# Shaping an antibody against BolA-like protein 3

The target is BolA-like protein 3 from Panagrolaimidae, or possibly one domain of it. The site spans strands, neighbouring helices and a short loop.

Target sequence: MGPPTTTLAEKHIVSKLKEAFKKAKIVEAEDISGGCGSMYKVRVEAPEFSGKLKVQQHKMVTDCLKEDIKNWHGIVIETKAV

Starting antibody Fv: VH: QVQLQESGPGLVKPSETLSLTCTVSGGSISTSLRPWGWIRQPPGKGLEWIGSIYSEGITNYNPSLKSRVTISVDTSKNQFSLKMNSMTAADTAVYYCARETLIVFFGFGPSLSSIFDYWGQGTLVTVSS VL: QSALTQPPSVSGAPGQRVAISCTGSSADLLKKNPVHWYQQLPRTAPKLLIYGTSMRLSGVPDRFSGSQSGTSASLVITGLQPEDEADYFCQSYDQSLEAAVFGTGTKVTVL

Here is the predicted structure of the unmutated complex.
């Protein structure tokens, strides 16, 4: 289920991203598969991305979530250096 | 829903610069952390990605066109623009702006890809003396 | 030379099944990168139909399906309808160029 309730899976993803990107200003996660848990959108705005190409920023996110993605079809990753 | 509309001149003289603008409505460039793209199609032919831009100004260009292309964004007007220098007859095409989404797919191991899920109607640009 | 090659045309009668192939110019392109499919009706912009090999967008009829194996991908239309007459493009992503790449296009004719 998407908004208005945050699922346990979404909370878990946010917690892992916040631990990896401790200086992040924004960390968000959303199940975009209609509640099936197979597609997620994540948003991370963090200074840790400074000086990195977008593909490098996205790899940092997927590396953080490598155990979680084993059962997913895909992920939409939105990142910004702040 | 998100709508995109191209605007600009339909006729450009050889060696001159093309300038096109895409106006986005039903969505916000400044709050979207996704790229926005330009794609062209010569009459009767296939599609060629030109380049893309993020709201913070980060660009990515087709290597074959990079030397003569500049893409810019104006978040206050909810617009992004294409400039292409040194136009020739080979650049005659319908020019589209499109919303781009980057997705990492896991079916083949992690693999980054892009899709273009909303397109403008396109504008024909003819390069002629 | 296009990175993705499609047959120039395919045809079928109403109700029939047609298949459109999409083959990568390098052996590894489609072994590692998913294919997306677009429909372009006459004098209109392309419209995304299928992404990530087989994921249909909302509103796309289930008679459209996609698959990918080895060095190629396929779009299949079952129960062919007159309104399916259009150009169809496959599209993928070249990691080394960091660039979207489009197939050569296939015209589907409904007889």
């Amino acid at each position: 289920m998407g908004p208005p309730t945050t699922t346990l899976a979404e909370k878990h993803i946010v917690s892992k991203l916040k631990e990896a990107f401790k200086k992040a200003k924004i960390v968000e996660a959303e199940d975009i598969s209609g509640g099936c848990g197979s597609m997620y959108k994540v948003r991370v705005e963090a200074p840790e991305f400074s000086g990195k190409l977008k593909v490098q920023q996205h790899k940092m996110v997927t590396d953080c979530l490598k155990e979680d993605i084993k059962n997913w079809h895909g992920i939409v990753i939105e990142t910004k250096a702040v | 829903q998100v709508q995109l509309q191209e605007s600009g001149p339909g006729l450009v003289k050889p060696s001159e610069t093309l300038s096109l603008t895409c106006t986005v409505s039903g969505g916000s460039i400044s709050t979207s952390l996704r790229p926005w793209g330009w794609i062209r199609q010569p009459p009767g032919k296939g599609l060629e990605w030109i380049g893309s831009i993020y709201s913070e100004g980060i660009t990515n260009y087709n290597p074959s066109l990079k030397s003569r292309v500049t893409i810019s964004v104006d978040t206050s007007k909810n617009q992004f623009s294409l400039k292409m220098n040194s136009m020739t007859a080979a650049d005659t095409a319908v020019y589209y702006c499109a919303r781009e989404t980057l997705i990492v797919f896991f079916g083949f191991g992690p693999s980054l890809s892009s899709i273009f899920d909303y397109w403008g109607q396109g504008t024909l640009v003819t390069v002629s003396s | 030379q296009s990175a993705l090659t499609q047959p120039p045309s395919v045809s079928g009668a109403p109700g029939q099944r047609v298949a459109i192939s999409c083959t990568g110019s390098s052996a590894d392109l489609l072994k590692k990168n998913p294919v997306h499919w677009y429909q372009q009706l006459p004098r209109t912009a392309p419209k995304l139909l299928i992404y990530g090999t087989s994921m249909r967008l909302s509103g796309v009829p289930d008679r459209f399906s996609g698959s990918q194996s080895g060095t190629s991908a396929s779009l299949v239309i079952t129960g062919l309808q007159p309104e399916d007459e259009a150009d169809y493009f496959c599209q993928s992503y070249d990691q080394s160029l960091e660039a979207a790449v489009f197939g050569t296009g296939t015209k589907v004719t409904v007889l």

Numbering runs sequentially along each chain. All structures and binding effects here are computed rather than measured, and may be mistaken.

At the start, the heavy-chain CDR-H3 loop forms backbone hydrogen bonds with target H73 and I75. CDR-H1 lies against charged strand residues, and CDR-H2 meets target K54. Each step tests a substitution against the parent, the best design so far.

## 1. Heavy-chain F106->M

What does F106->M do in CDR-H3? Predicted binding stays about level, and the parent is kept. Phenylalanine packs against target I69, W72, H73, G74 and I75. Methionine misses the last two but preserves the backbone hydrogen bond to H73, suggesting that the ring's broader contact is dispensable.

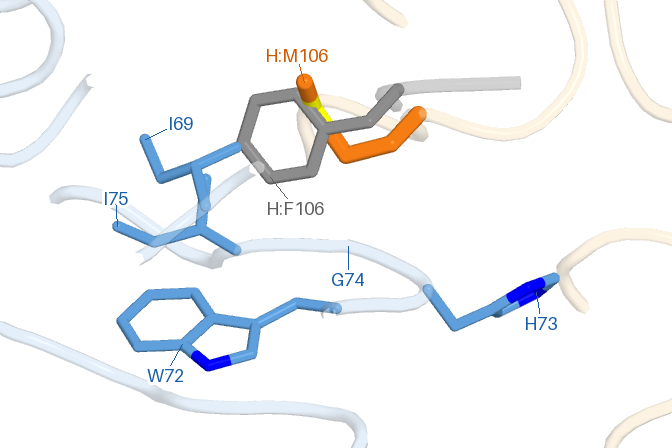
Heavy-chain F106->M beside target I69 and W72 to I75, with the old side chain gray, the new one orange and target residues blue. Each close-up shows one of several predicted models, with close polar atoms joined by dashes; some don't hold up in repeat predictions, and the text doesn't count them.

## 2. Heavy-chain V104->P

How does V104->P fare in the same loop? It is a far poorer predicted binder and is dropped. Valine rests against target T62 and I75 and makes a backbone hydrogen bond with I75. The proline variant cannot be placed reliably. Proline lacks an amide hydrogen and restricts the backbone, either of which could disrupt this pairing with the target strand.

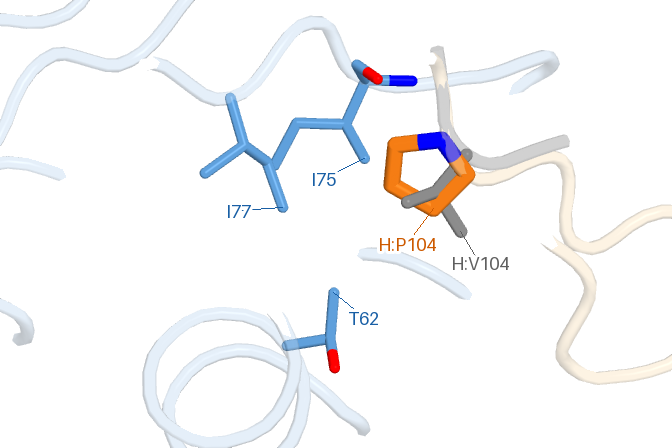
Heavy-chain V104->P with target T62, I75 and I77.

## 3. Heavy-chain V104->T

What happens with V104->T? The design is superior by the score and becomes the parent. Threonine keeps the backbone bond to target I75 but gives up valine's packing on T62 and I75. Elsewhere, heavy-chain R34 gains a salt bridge to target E78, while heavy-chain I58 leaves target K54. Threonine retains valine's strand-friendly branched shape, and the gain may come from a small shift across the interface.

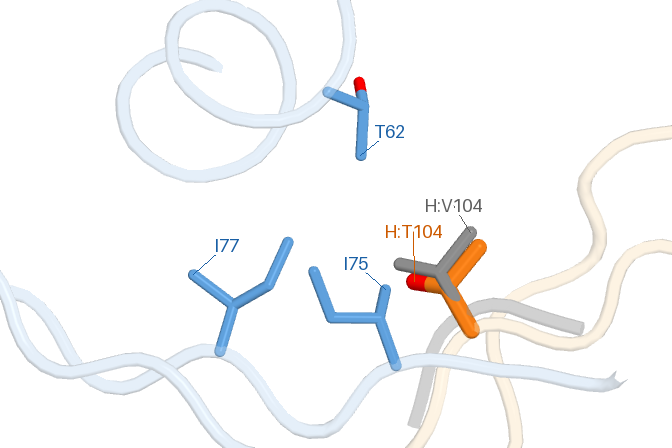
Heavy-chain V104->T with target T62, I75 and I77.

## 4. Heavy-chain I103->M

How does I103->M compare in CDR-H3? It is a poorer predicted binder, so isoleucine stays. Both side chains pack against target V76, leaving the contacts uninformative. Possibly isoleucine's branch near the backbone supports an extended conformation better than flexible methionine does.

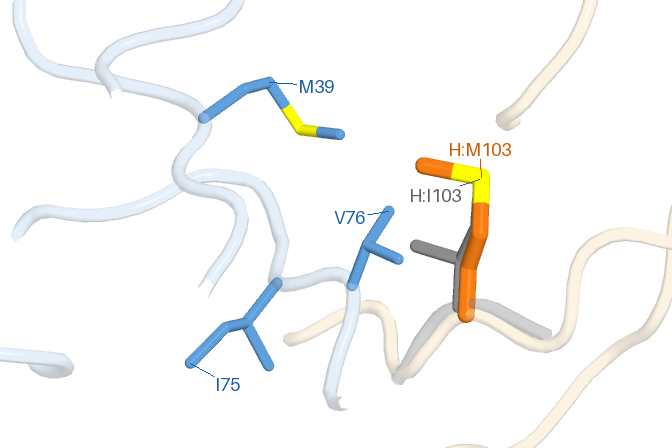
Heavy-chain I103->M with target M39, I75 and V76.

## 5. Heavy-chain L33->I

What follows from L33->I in CDR-H1? The score is essentially unchanged, and the parent stands. Leucine lies against target R43, E45, E78 and K80. Isoleucine keeps these and adds T79, while heavy-chain I58 returns to target K54. The extra contacts bring no evident benefit.

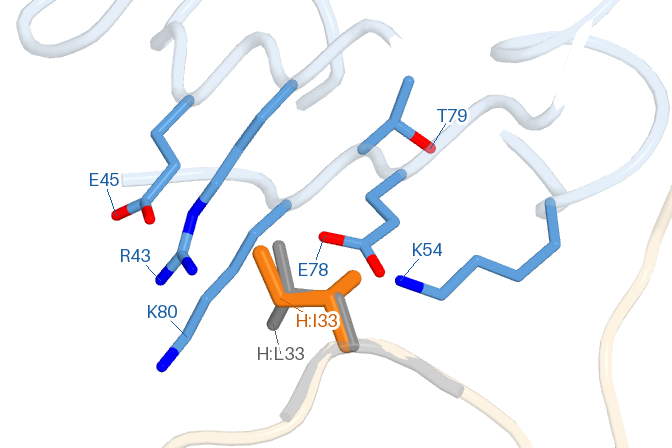
Heavy-chain L33->I with target R43, E45, K54, E78, T79 and K80.

## 6. Heavy-chain L33->G

And L33->G? It is about as good a predicted binder as the parent, which is retained. Leucine's packing disappears, and glycine only grazes target K54, E78 and T79. However, the backbone of heavy-chain S30 now hydrogen-bonds to target K80, and heavy-chain I58 regains target K54. Either these compensate, or leucine contributes little on this charged surface.

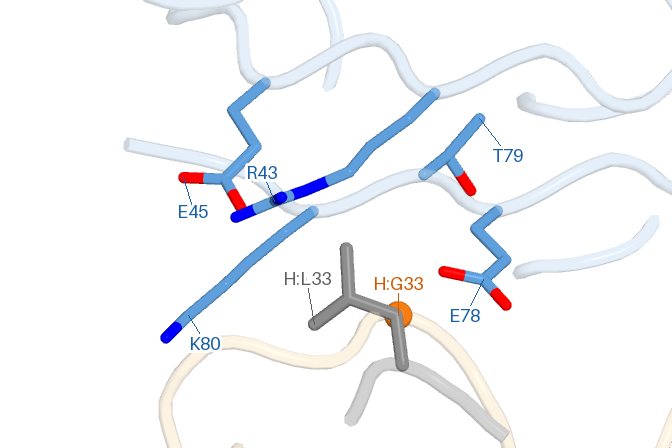
Heavy-chain L33->G with target R43, E45, E78, T79 and K80.

## 7. Heavy-chain I103->V

Where does I103->V leave the design? It roughly ties by the score and is not adopted. Valine packs on target V76 just as isoleucine does. It is shorter but likewise beta-branched, so the comparison with methionine suggests that shape matters more here than reach.

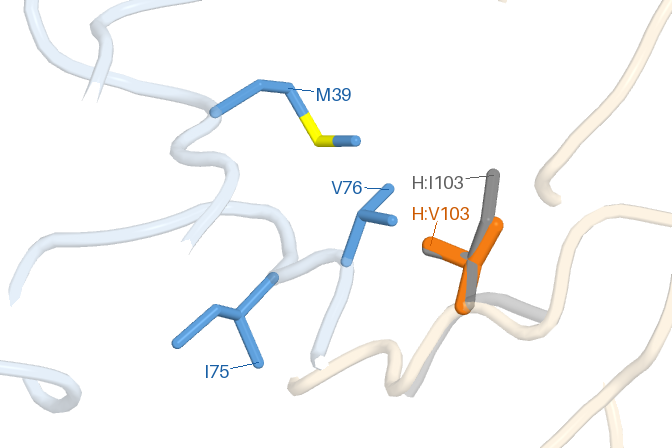
Heavy-chain I103->V with target M39, I75 and V76.

## 8. Light-chain G52->H

What is the effect of G52->H in CDR-L2? The variant is far inferior by the score and is discarded. Glycine's backbone hydrogen-bonds to target H73, whereas the new histidine makes only faint contact with it. Light-chain M55 also loses its packing on target H73. A bulky ring probably prevents the close approach that glycine allows.

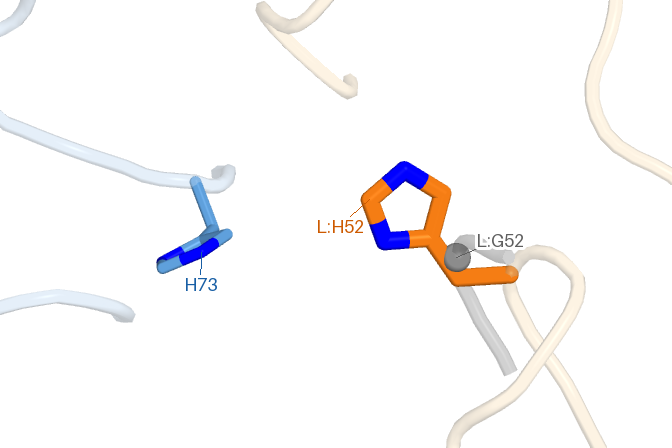
Light-chain G52->H with target H73.

## 9. Heavy-chain Y54->S

How does CDR-H2 respond to Y54->S? The result is a poorer predicted binder, and tyrosine remains. Tyrosine packs against K54 on a target helix, which serine scarcely reaches. An aromatic face suits lysine's long hydrocarbon stem and positive tip, and losing that surface plausibly explains the decline.

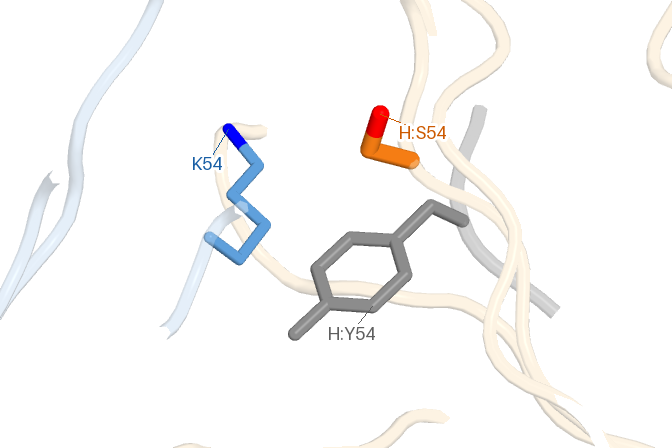
Heavy-chain Y54->S with target K54.

## 10. Heavy-chain F106->Y

What comes of F106->Y? It gives a much poorer predicted binder and is set aside. In this parent, phenylalanine packs against target I69, W72, G74 and I75. Tyrosine loses W72 but keeps the others and the backbone bond to H73. Since methionine is tolerated, the likely difficulty is fitting an extra hydroxyl at the end of a rigid ring.

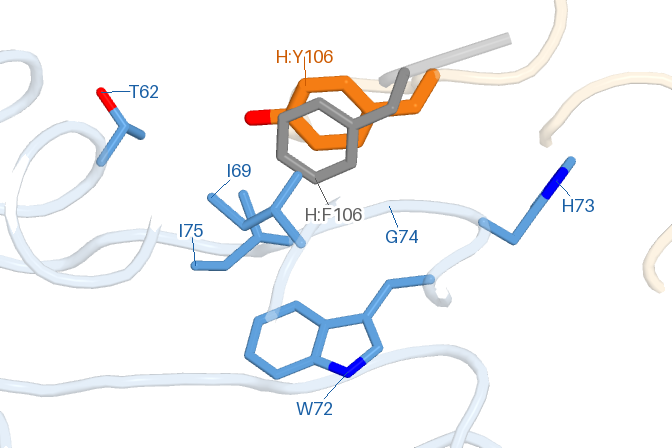
Heavy-chain F106->Y with target T62, I69 and W72 to I75.

## 11. Heavy-chain T104->E

How does T104->E measure up? It is inferior by the score, so threonine is kept. Both residues make the backbone bond to target I75, and the contacts do not explain the difference. Glutamate may be too long, or its charge poorly accommodated beside the nonpolar I75.

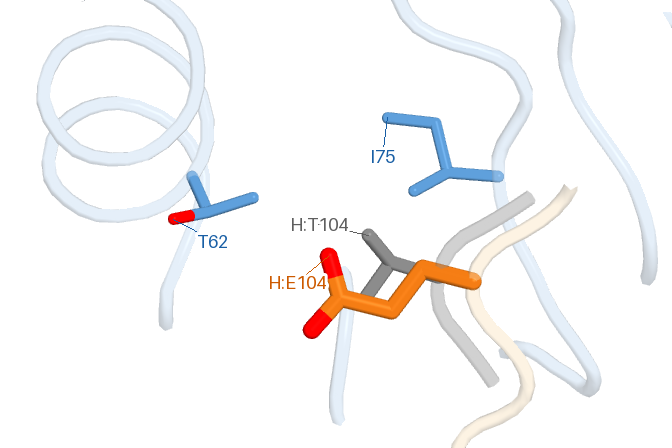
Heavy-chain T104->E with target T62 and I75.

## 12. Heavy-chain T101->D

What does T101->D bring to CDR-H3? The design is a far poorer predicted binder, and the parent holds. Threonine packs against target V76, while aspartate finds no consistent partner on the target. Threonine's methyl group suits a valine neighbour, whereas a carboxylate probably pays for shedding water there and gains nothing in return.

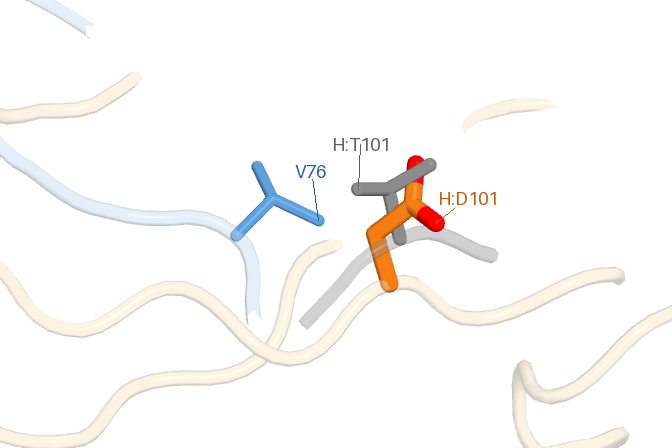
Heavy-chain T101->D with target V76.

## 13. Heavy-chain Y54->R

How does Y54->R turn out? By the score it is inferior, and it is not kept. Arginine packs on target K54 as tyrosine does, but brings two positive charges together. Heavy-chain L33 also loses target E45, and heavy-chain R34 loses its salt bridge to target E78. Together with serine, this suggests that the position needs a broad side chain without positive charge.

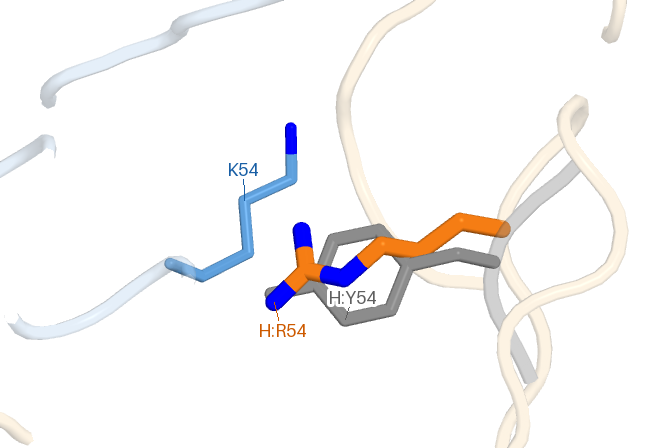
Heavy-chain Y54->R with target K54.

## 14. Heavy-chain F106->M

What does F106->M do now that heavy-chain T104 is present? Predicted binding is again about level, leaving the parent in place. Methionine trades packing on target G74 and I75 for H73, keeping I69, W72 and the backbone bond. Heavy-chain I58 and T104 gain packing on target K54 and I75 respectively, while the heavy-chain R34 bridge to target E78 is lost. These changes may offset one another.

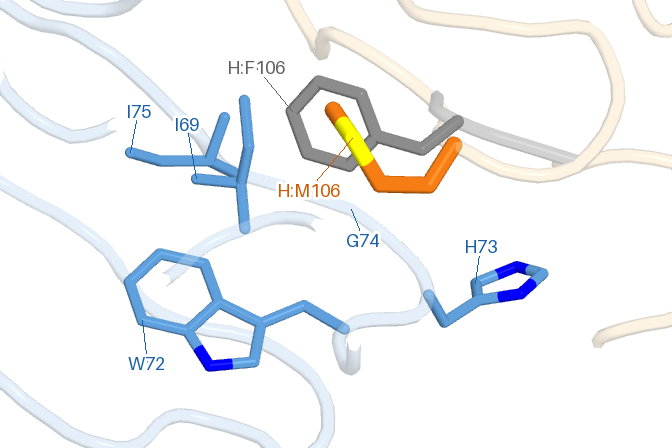
Heavy-chain F106->M with target I69 and W72 to I75.

## 15. Heavy-chain R34->K

What results from R34->K in CDR-H1? It is a better predicted binder and takes over as the parent. Like arginine, lysine forms a salt bridge with target E78 and sits near the positive target K41. It also packs against E78, and heavy-chain I58 recovers target K54. The slimmer side chain may settle more closely against the glutamate.

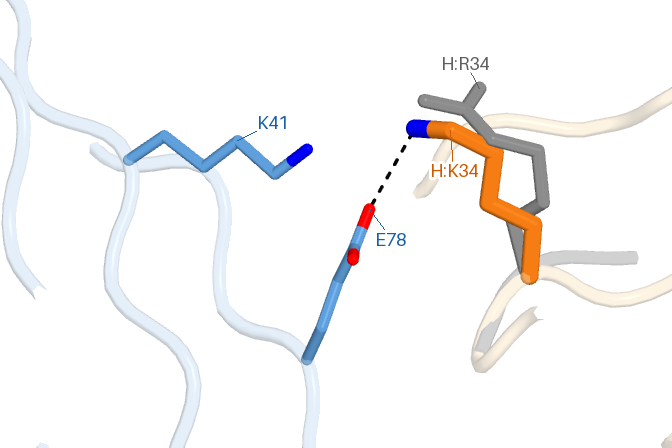
Heavy-chain R34->K with target K41 and E78.

## 16. Heavy-chain F106->S

How does F106->S perform? It is superior by the score and is carried forward. Of the ring's packing on target I69 and W72 to I75, only I69 remains. Serine instead hydrogen-bonds to the backbone of target W72 and H73, while keeping its own backbone bond to H73. Heavy-chain T104 also packs against target I75. A short hydroxyl group seems well placed to satisfy this loop's backbone, which tyrosine's distant hydroxyl does not do.

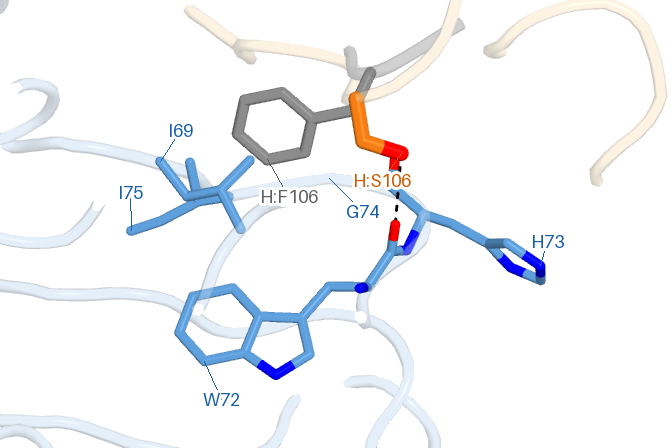
Heavy-chain F106->S with target I69 and W72 to I75.

## 17. Heavy-chain L102->M

What difference does L102->M make in CDR-H3? The score hardly moves, and leucine stays. Both residues pack against H58 on a target helix. They are nonpolar and similar in size, so either apparently covers the histidine ring adequately.

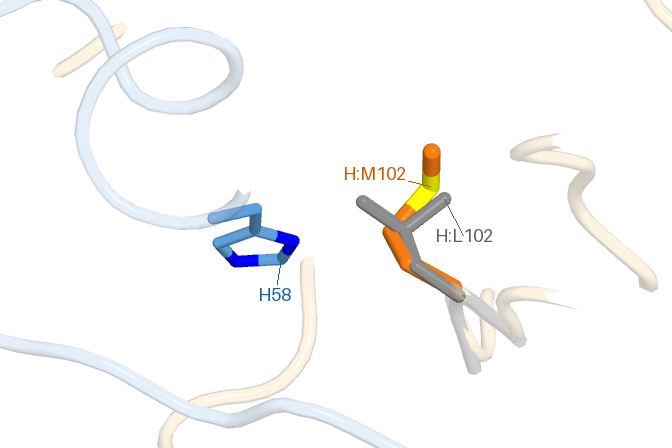
Heavy-chain L102->M with target H58.

## 18. Heavy-chain S106->D

What happens with S106->D? It is a far poorer predicted binder, so serine is retained. Aspartate keeps the packing on target I69 and the backbone bond to H73, but loses serine's side-chain hydrogen bonds to the W72 and H73 backbone. A carboxylate cannot donate such bonds. Because phenylalanine and methionine manage without them, an unpaired charge probably adds to the penalty.

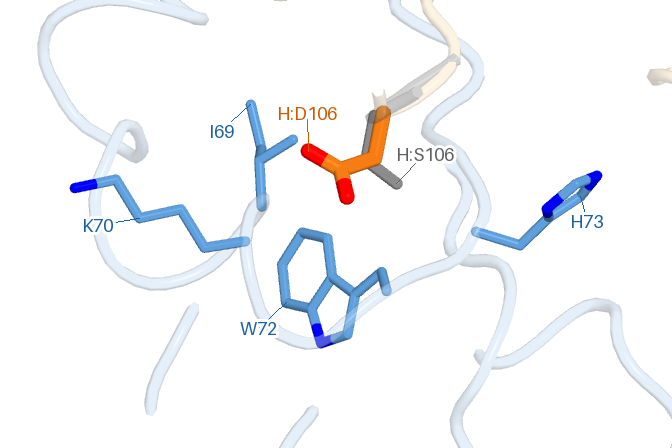
Heavy-chain S106->D with target I69, K70, W72 and H73.

## The resulting design

The best design carries heavy-chain R34->K, V104->T and F106->S. It is a far better predicted binder than the starting antibody, and its interface is modelled with confidence.

Final antibody Fv: VH: QVQLQESGPGLVKPSETLSLTCTVSGGSISTSLKPWGWIRQPPGKGLEWIGSIYSEGITNYNPSLKSRVTISVDTSKNQFSLKMNSMTAADTAVYYCARETLITFSGFGPSLSSIFDYWGQGTLVTVSS VL: QSALTQPPSVSGAPGQRVAISCTGSSADLLKKNPVHWYQQLPRTAPKLLIYGTSMRLSGVPDRFSGSQSGTSASLVITGLQPEDEADYFCQSYDQSLEAAVFGTGTKVTVL

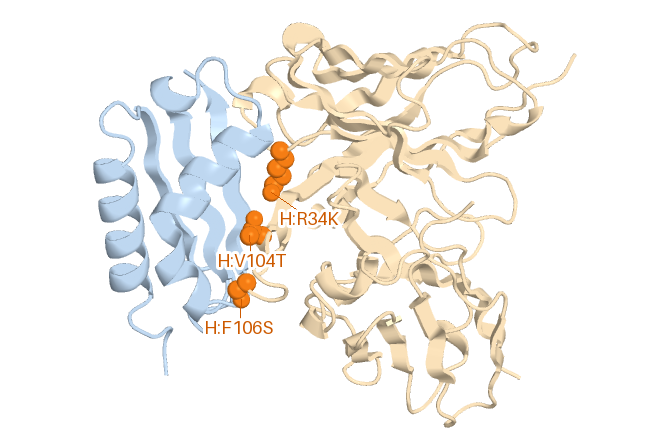
The whole final complex, with the target pale blue, the binder pale orange and side chains that differ from the start as orange spheres.

## What the target asks of a binder

The predictions favor a CDR-H3 that pairs its backbone with target H73 and I75. At heavy-chain 104, threonine does best, while glutamate and especially proline do poorly. At heavy-chain 106, they favor serine, which bonds to the target loop's backbone. Phenylalanine and methionine are workable there, but tyrosine and aspartate are costly.

Beside target V76, the preference is for beta-branched residues: threonine at heavy-chain 101, and isoleucine or valine at 103. Aspartate at 101 and methionine at 103 are best avoided. Heavy-chain 102 accepts leucine or methionine against target H58.

Around this core, the predictions favor lysine at heavy-chain 34 to meet target E78. They favor tyrosine over serine or arginine at heavy-chain 54, where it joins heavy-chain E56 and I58 around target K54. Heavy-chain 33 is permissive despite its many contacts, whereas light-chain 52 is best left as glycine, with room to approach target H73.